# Reshaping a minibinder for a DUF7673 family protein

The starting design is a 64-residue minibinder that meets its target with a loop, its second helix and its second strand. The target is a DUF7673 family protein from Gammaproteobacteria, possibly one domain of it.

Target sequence: MATQPNQQSNRKQAQALVRSLVDLAMGDTGAASAAAQVLLSCYDGSSFHLCIRDMCVLDKQHYQAALLLINLRVLDGIEPQELFDDYKLFPKIAERWKDHLHYQVRGNDHG

Starting binder: SAEERDAAILRALQRGEPVSVDAAIDLPESLVQAARAWAERNGLRFRHLVRGGRLDIAIRPPRR

Here is the predicted structure of the unmutated complex.
Amino acid sequence: MATQPNQQSNRKQAQALVRSLVDLAMGDTGAASAAAQVLLSCYDGSSFHLCIRDMCVLDKQHYQAALLLINLRVLDGIEPQELFDDYKLFPKIAERWKDHLHYQVRGNDHG
Amino acid sequence: SAEERDAAILRALQRGEPVSVDAAIDLPESLVQAARAWAERNGLRFRHLVRGGRLDIAIRPPRR
């Protein structure tokens, strides 16, 4: 049985992977809005949904980072904004891509 | 004042009280960093979320 990676080492790896997704989201490529969708769905799942179609445009390295972020969010309860001091970072990503993002449908509860 | 507001926010969070403020208010990054660091030292989670024009902040126990 391999010794477990220490939790601090795993968090540093997660920070680097999430940073790679943030850097992609702040770029101008076609995959940038997909990275934003993954990040924002983990940041505010009540407002943003994750679309499998969007994940299809990520290269393998960014796809692997997205899967790790999803695991951290679901299994460890780690939210991506916890890795950054700038609380405005994720709202900035949302504003950057607001016309391309997929939002949760608010009409399901007939409000 | 903004300094009094920031101090009151930090004290409320440390007492376990959630805080909601207008998202247009510029909170210093040092407040967010201090809240996160305090939460970590105490084995707690610091959460912040901007939604619907509100910034919601809380220090909560870890998930089960």
């Amino acid at each position: 049985m391999a010794t477990q990676p220490n939790q601090q080492s795993n968090r540093k790896q997660a920070q680097a992977l999430v940073r790679s997704l943030v850097d992609l989201a702040m770029g101008d490529t076609g995959a940038a809005s997909a990275a934003a969708q993954v990040l924002l769905s983990c940041y505010d799942g009540s407002s943003f949904h994750l679309c499998i179609r969007d994940m299809c445009v990520l290269d393998k390295q960014h796809y692997q980072a997205a899967l790790l972020l999803i695991n951290l969010r679901v299994l460890d309860g780690i939210e991506p904004q916890e890795l950054f001091d700038d609380y405005k970072l994720f709202p900035k990503i949302a504003e950057r891509w607001k016309d391309h993002l997929h939002y949760q449908v608010r009409g399901n509860d007939h409000g | 004042s903004a300094e009094e507001r920031d101090a009151a926010i930090l004290r409320a969070l440390q007492r376990g009280e959630p805080v909601s403020v207008d998202a247009a208010i510029d909170l210093p990054e040092s407040l967010v960093q201090a809240a996160r660091a305090w939460a970590e030292r105490n084995g707690l989670r610091f959460r912040h979320l901007v939604r619907g024009g509100r910034l919601d902040i809380a220090i909560r126990p870890p998930r089960r």

The binder's loop lies against target Tyr87 and Lys88, its helix faces Asp85 and Asp86, and its strand runs past Tyr43, Asp44 and the acidic stretch from Asp76 to Glu82. All structures and changes in binding described here are computed, and none has been measured.

Each variant mutates the running best, initially the starting design, and is compared with it.

## 1. R47K

Q: Binder Arg47, on the second strand, forms a salt bridge with target Glu79. What does R47K do?

A: It is predicted to be neutral and is not kept. Lys47 only grazes target Gly77, Glu79 and Glu82, while binder Glu40 gains a salt bridge with target Arg11. The original bridge appears dispensable.

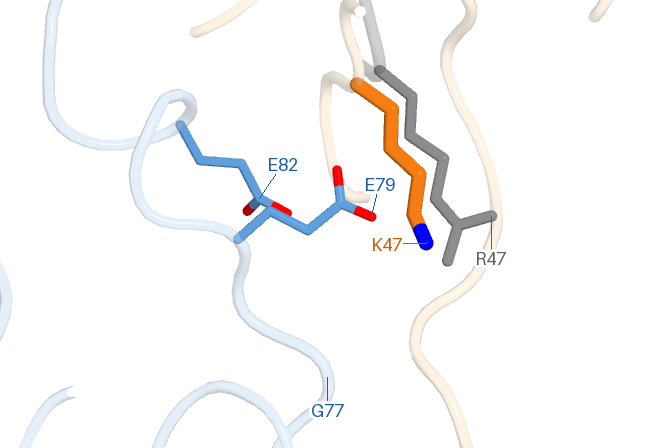
R47K near target Gly77, Glu79 and Glu82, with the old side chain gray, the new one orange and target residues blue. These views use one predicted model apiece and draw its polar contacts as dashes; the text goes by what most predictions agree on, which may be fewer bonds.

## 2. R36D

Q: Binder Arg36 reaches from the second helix to pair with target Asp85. How does R36D fare?

A: This variant is expected to be a weaker binder and is dropped. It has no reliable modelled placement, but replacing a salt bridge with two neighboring negative charges is a likely cause.

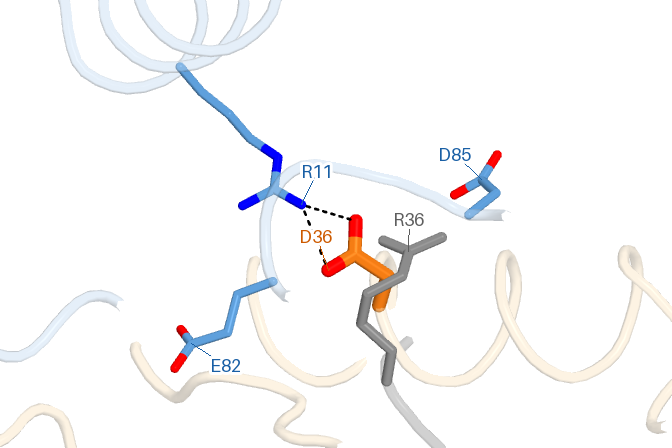
R36D with target Arg11, Glu82 and Asp85.

## 3. V32I

Q: On the same helix, binder Val32 rests against target Tyr87. What follows from V32I, which adds one carbon?

A: Predicted binding is about the same, so valine stays. Ile32 touches target Asp85 as well as Tyr87, but the extra reach seems to count for little.

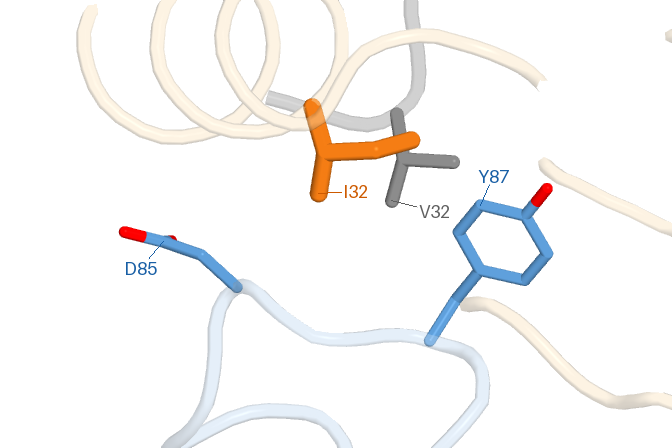
V32I beside target Asp85 and Tyr87.

## 4. H48K

Q: Binder His48, on the second strand, lies against target Gln81 and Tyr87, and its backbone hydrogen-bonds to Gln81. What is the effect of H48K?

A: The mutation is predicted to weaken binding and is discarded. The complex is too uncertain to show new contacts. A flexible, charged lysine may be a poor substitute for a compact ring here.

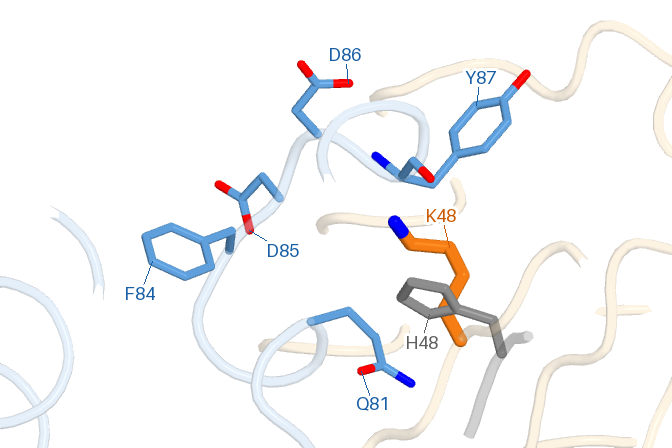
H48K among target Gln81, Phe84, Asp85, Asp86 and Tyr87.

## 5. E29N+V32L

Q: In the binder's second helix, Glu29 sits near the like charge of target Asp86, and Val32 touches target Tyr87. How does E29N+V32L compare?

A: It is predicted to bind better and becomes the running best. Asn29 rests on Asp86, and Leu32 spans target Asp85 and Tyr87. Less repulsion or a closer fit could be responsible; this variant alone cannot separate them.

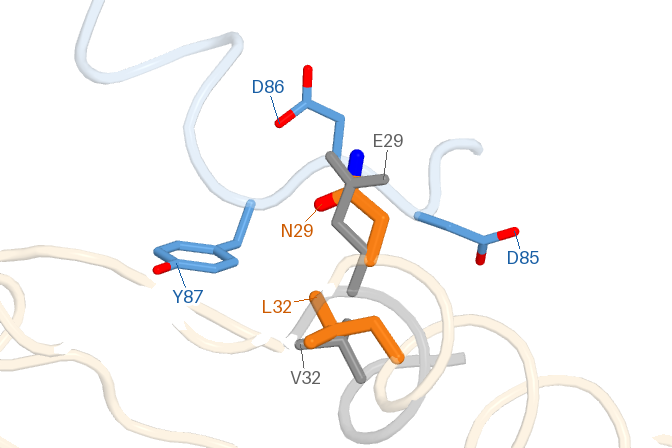
E29N+V32L facing target Asp85, Asp86 and Tyr87.

## 6. L49F

Q: Binder Leu49, on the second strand, contacts target Tyr43 and Asp44. What happens with L49F?

A: The change is computed to be favorable and is carried forward. Phe49 has the same partners, perhaps covering them more fully with its ring. Elsewhere, binder Arg47 gains a salt bridge with target Glu82, and binder Arg63 hydrogen-bonds to the backbone of target Asp76.

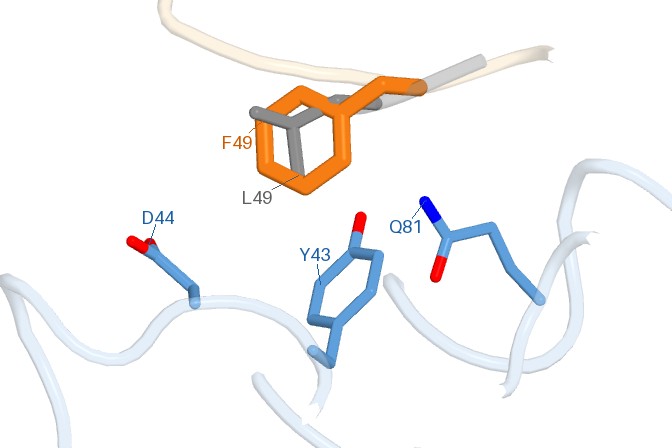
L49F with target Tyr43, Asp44 and Gln81.

## 7. H48R+L55Y

Q: Binder His48 now hydrogen-bonds to the backbone of target Gln81 and Phe84. Both it and binder Leu55, on the third strand, lean on target Tyr87. What does H48R+L55Y do?

A: It is predicted to be strongly deleterious and is set aside. No dependable binding arrangement emerges. Two larger side chains may crowd Tyr87, and losing histidine fits the H48K result, though neither mutation can be blamed alone.

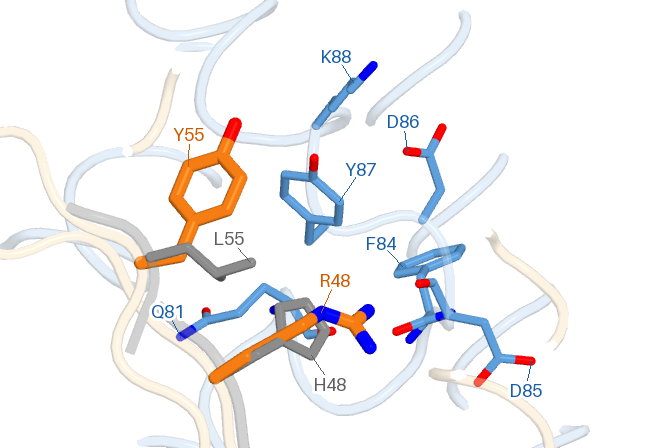
H48R+L55Y laid onto the earlier design's pose, with target Gln81, Phe84, Asp85, Asp86, Tyr87 and Lys88.

## 8. F49R

Q: Binder Phe49 lies against target Tyr43 and Asp44. How does F49R, trading a ring for a positive charge, fare?

A: This variant is expected to be a stronger binder and is the new running best. Arg49 hydrogen-bonds to the Tyr43 backbone and forms a salt bridge with target Glu79. Binder Arg47 gives up its own bridge to Glu79, and binder Leu27 stops packing against target Tyr87. These acidic surroundings probably reward charge more than nonpolar coverage.

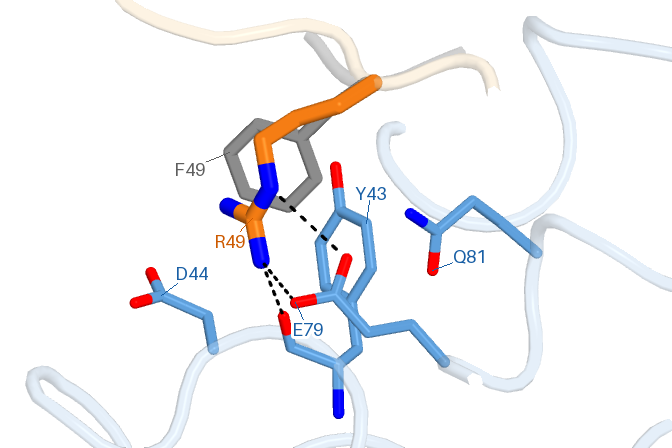
F49R among target Tyr43, Asp44, Glu79 and Gln81.

## 9. N29E

Q: Binder Asn29 now makes only glancing contact with target Asp85 and Asp86. What comes of N29E, which restores the original residue?

A: Little change in binding is predicted, and asparagine is retained. Glu29 touches Asp86 despite their matching charges. This suggests that Leu32 supplied most of the gain from E29N+V32L, although position 49 has changed since.

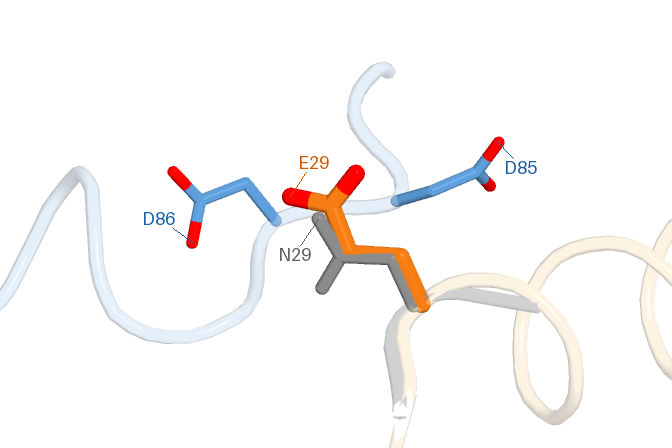
N29E beside target Asp85 and Asp86.

## 10. R49E

Q: Binder Arg49 engages target Glu79 and the backbone of target Tyr43. What does reversing its charge with R49E do?

A: The variant is predicted to bind worse, so arginine remains. Glu49 loses both interactions and sits close to the negative Glu79. Binder Val50 also loses its backbone hydrogen bond to Tyr43. Repulsion is the likely reason, consistent with arginine's advantage over phenylalanine.

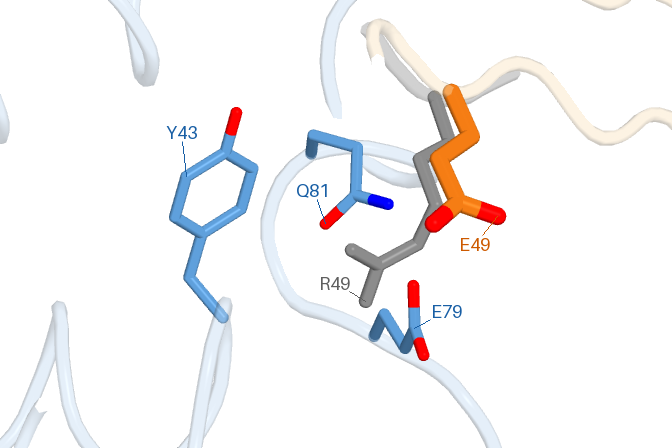
R49E with target Tyr43, Glu79 and Gln81.

## 11. V50D

Q: Further along the strand, binder Val50 touches target Pro91, and its backbone hydrogen-bonds to target Tyr43. How does V50D compare?

A: It is computed to be unfavorable and is not adopted. Asp50 keeps both contacts, but binder Arg49 loses its hydrogen bond to the Tyr43 backbone. Pressing a charged group against a nonpolar proline ring probably sheds water with little in return.

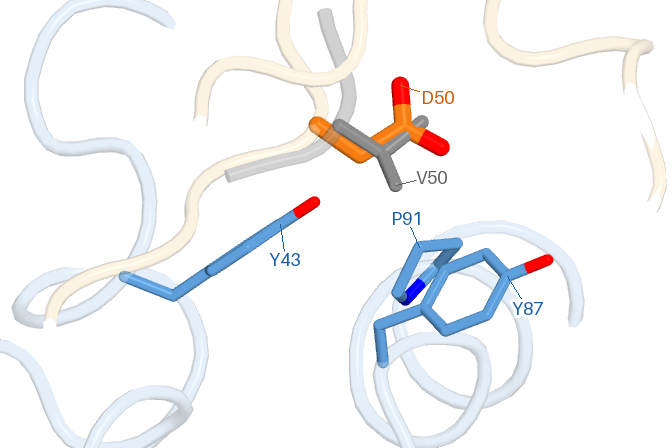
V50D near target Tyr43, Tyr87 and Pro91.

## 12. L31V+Q33R

Q: In the binder's second helix, Leu31 has no lasting contact with the target, while Gln33 rests on target Asp85. What is the effect of L31V+Q33R?

A: The pair is predicted to strengthen binding, and both mutations join the running best. Arg33 adds a salt bridge to Asp85, while Val31 stays off the interface. Binder Leu27 also regains its packing against target Tyr87. The new bridge is a plausible explanation, but neither mutation is tried alone.

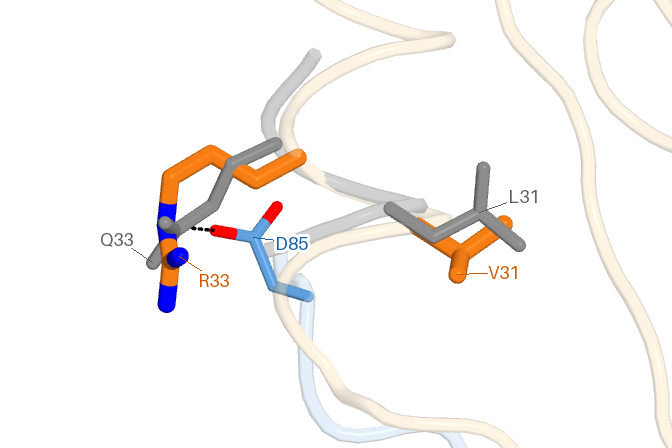
L31V+Q33R with target Asp85.

## 13. R36E

Q: Binder Arg36 now pairs with target Asp85, hydrogen-bonds to the backbone of target Glu82 and Phe84, and touches the like-charged target Arg11. What happens with R36E?

A: It is expected to be a much weaker binder and is dropped. Its position on the target is unresolved. As with R36D, an acid would repel Asp85 and could not donate those hydrogen bonds, which probably outweighs any attraction to Arg11.

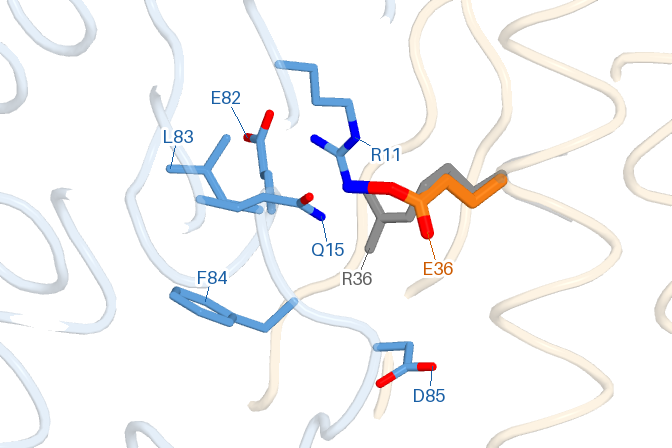
R36E among target Arg11, Gln15, Glu82, Leu83, Phe84 and Asp85.

## 14. E40L+V50A

Q: Binder Glu40, on the second helix, forms a salt bridge with target Arg11, and binder Val50 touches target Pro91. How does E40L+V50A fare?

A: Binding is predicted to weaken sharply, and neither mutation is kept. There is no trustworthy arrangement to inspect. Leucine cannot form the salt bridge and alanine offers Pro91 less surface, so either or both may be responsible.

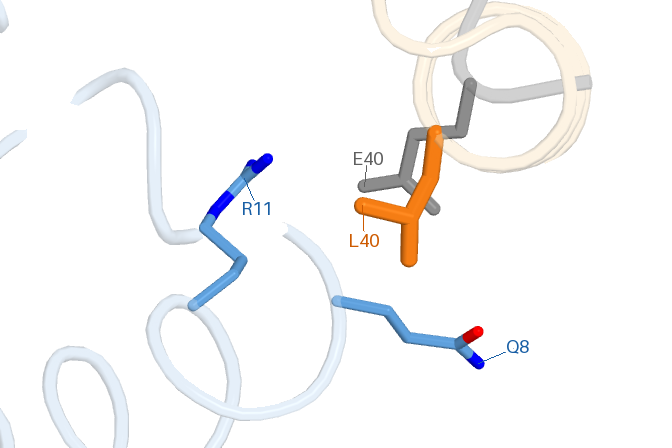
E40L with target Gln8 and Arg11.

## 15. R47F

Q: Binder Arg47 now pairs with target Glu82 and hydrogen-bonds to the backbone of target Gly77. What does R47F do?

A: The swap is predicted to be neutral, leaving the running best unchanged. Phe47 lies against Glu82 without either polar interaction, and the binder's helix loses some packing against target Asp85 and Arg11. Together with R47K, this suggests a tolerant position.

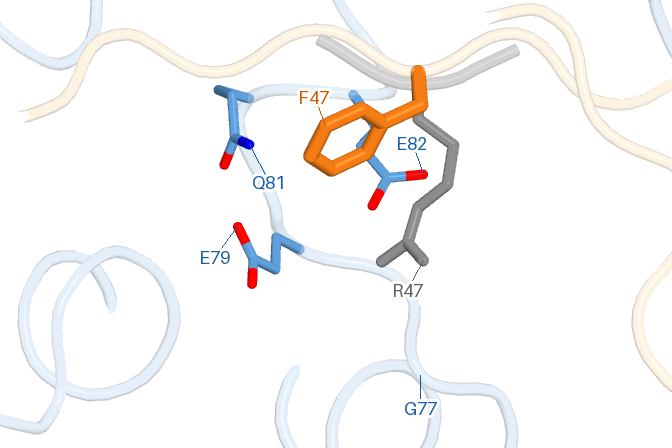
R47F near target Gly77, Glu79, Gln81 and Glu82.

## 16. L32R+R63K

Q: Binder Leu32 contacts target Asp85 and Tyr87. In the binder's tail, Arg63 lies on target Asp76 and Gly77 and hydrogen-bonds to the Asp76 backbone. How does L32R+R63K compare?

A: It is predicted to bind far worse and is discarded. Arg32 still touches Tyr87 and hydrogen-bonds to the Asp85 backbone. Lys63 shifts onto target Leu75 and Asp76, bonding to the backbone of target Val74. Meanwhile, binder Asp26 loses its salt bridge with target Lys88, and binder Leu27 lets go of Tyr87. The long Arg32 may displace that loop, though R63K could also contribute.

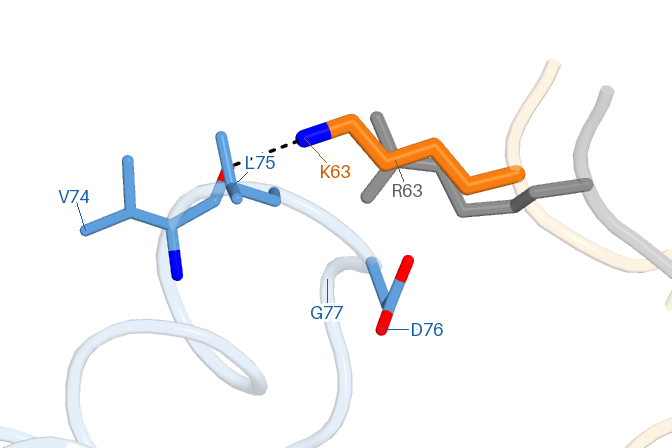
R63K with target Val74, Leu75, Asp76 and Gly77.

## 17. L32F

Q: Binder Leu32 sits against target Asp85 and Tyr87. What follows from giving it an aromatic ring with L32F?

A: The mutation is computed to be highly unfavorable, and leucine stays. Phe32 keeps both partners, but binder Asn29 loses contact with target Asp85 and Asp86, and binder Glu40 no longer packs against target Arg11. The ring may be bulky enough to shift the helix, although the contacts do not fully explain so large an effect.

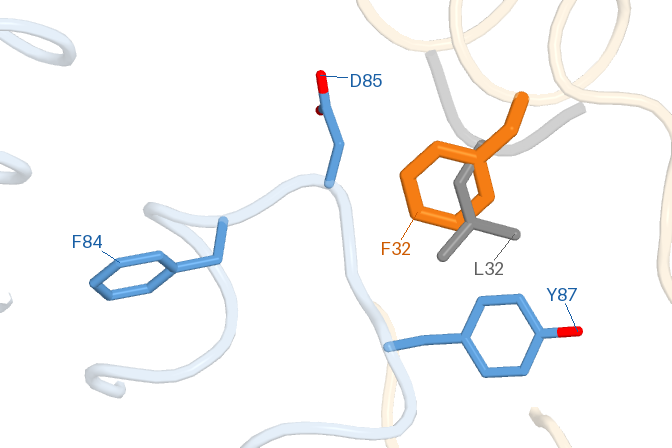
L32F beside target Phe84, Asp85 and Tyr87.

## The resulting design

The best design overall comes from variant 12 and differs from the start by E29N+L31V+V32L+Q33R+L49R. It is predicted to bind far better than the starting design, with a confidently modelled interface.

Final binder: SAEERDAAILRALQRGEPVSVDAAIDLPNSVLRAARAWAERNGLRFRHRVRGGRLDIAIRPPRR

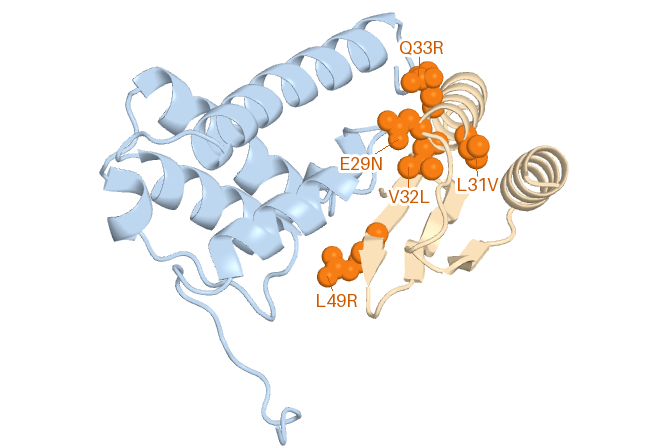
The whole final complex, with the target pale blue, the binder pale orange and side chains that differ from the start as orange spheres.

## What this target wants

The predictions favor arginines facing the target's acidic patches. Binder Arg36 pairs with target Asp85 and bonds to the nearby backbone, while binder Arg49 bridges to target Asp44 and Glu79. Acids at either position are predicted to weaken binding. Binder Arg33 also pairs with Asp85, though its benefit is seen only alongside L31V.

Around target Tyr87, the predictions favor a close fit. Binder position 32 suits a medium aliphatic side chain, probably leucine, and position 48 suits histidine over lysine. Binder Leu27 and Leu55 complete this packing, and the backbone of binder Ile25 and Leu27 hydrogen-bonds to Tyr87. Phenylalanine at 32 is best avoided, and the paired variants also caution against arginine at 32 or 48 and tyrosine at 55.

Near target Pro91, binder position 50 is predicted to prefer nonpolar valine to aspartate. Binder Asp26 and Glu40 meet target Lys88 and Arg11, so acids do have a place, although their individual contributions are untested. Binder positions 29 and 47 appear the most forgiving.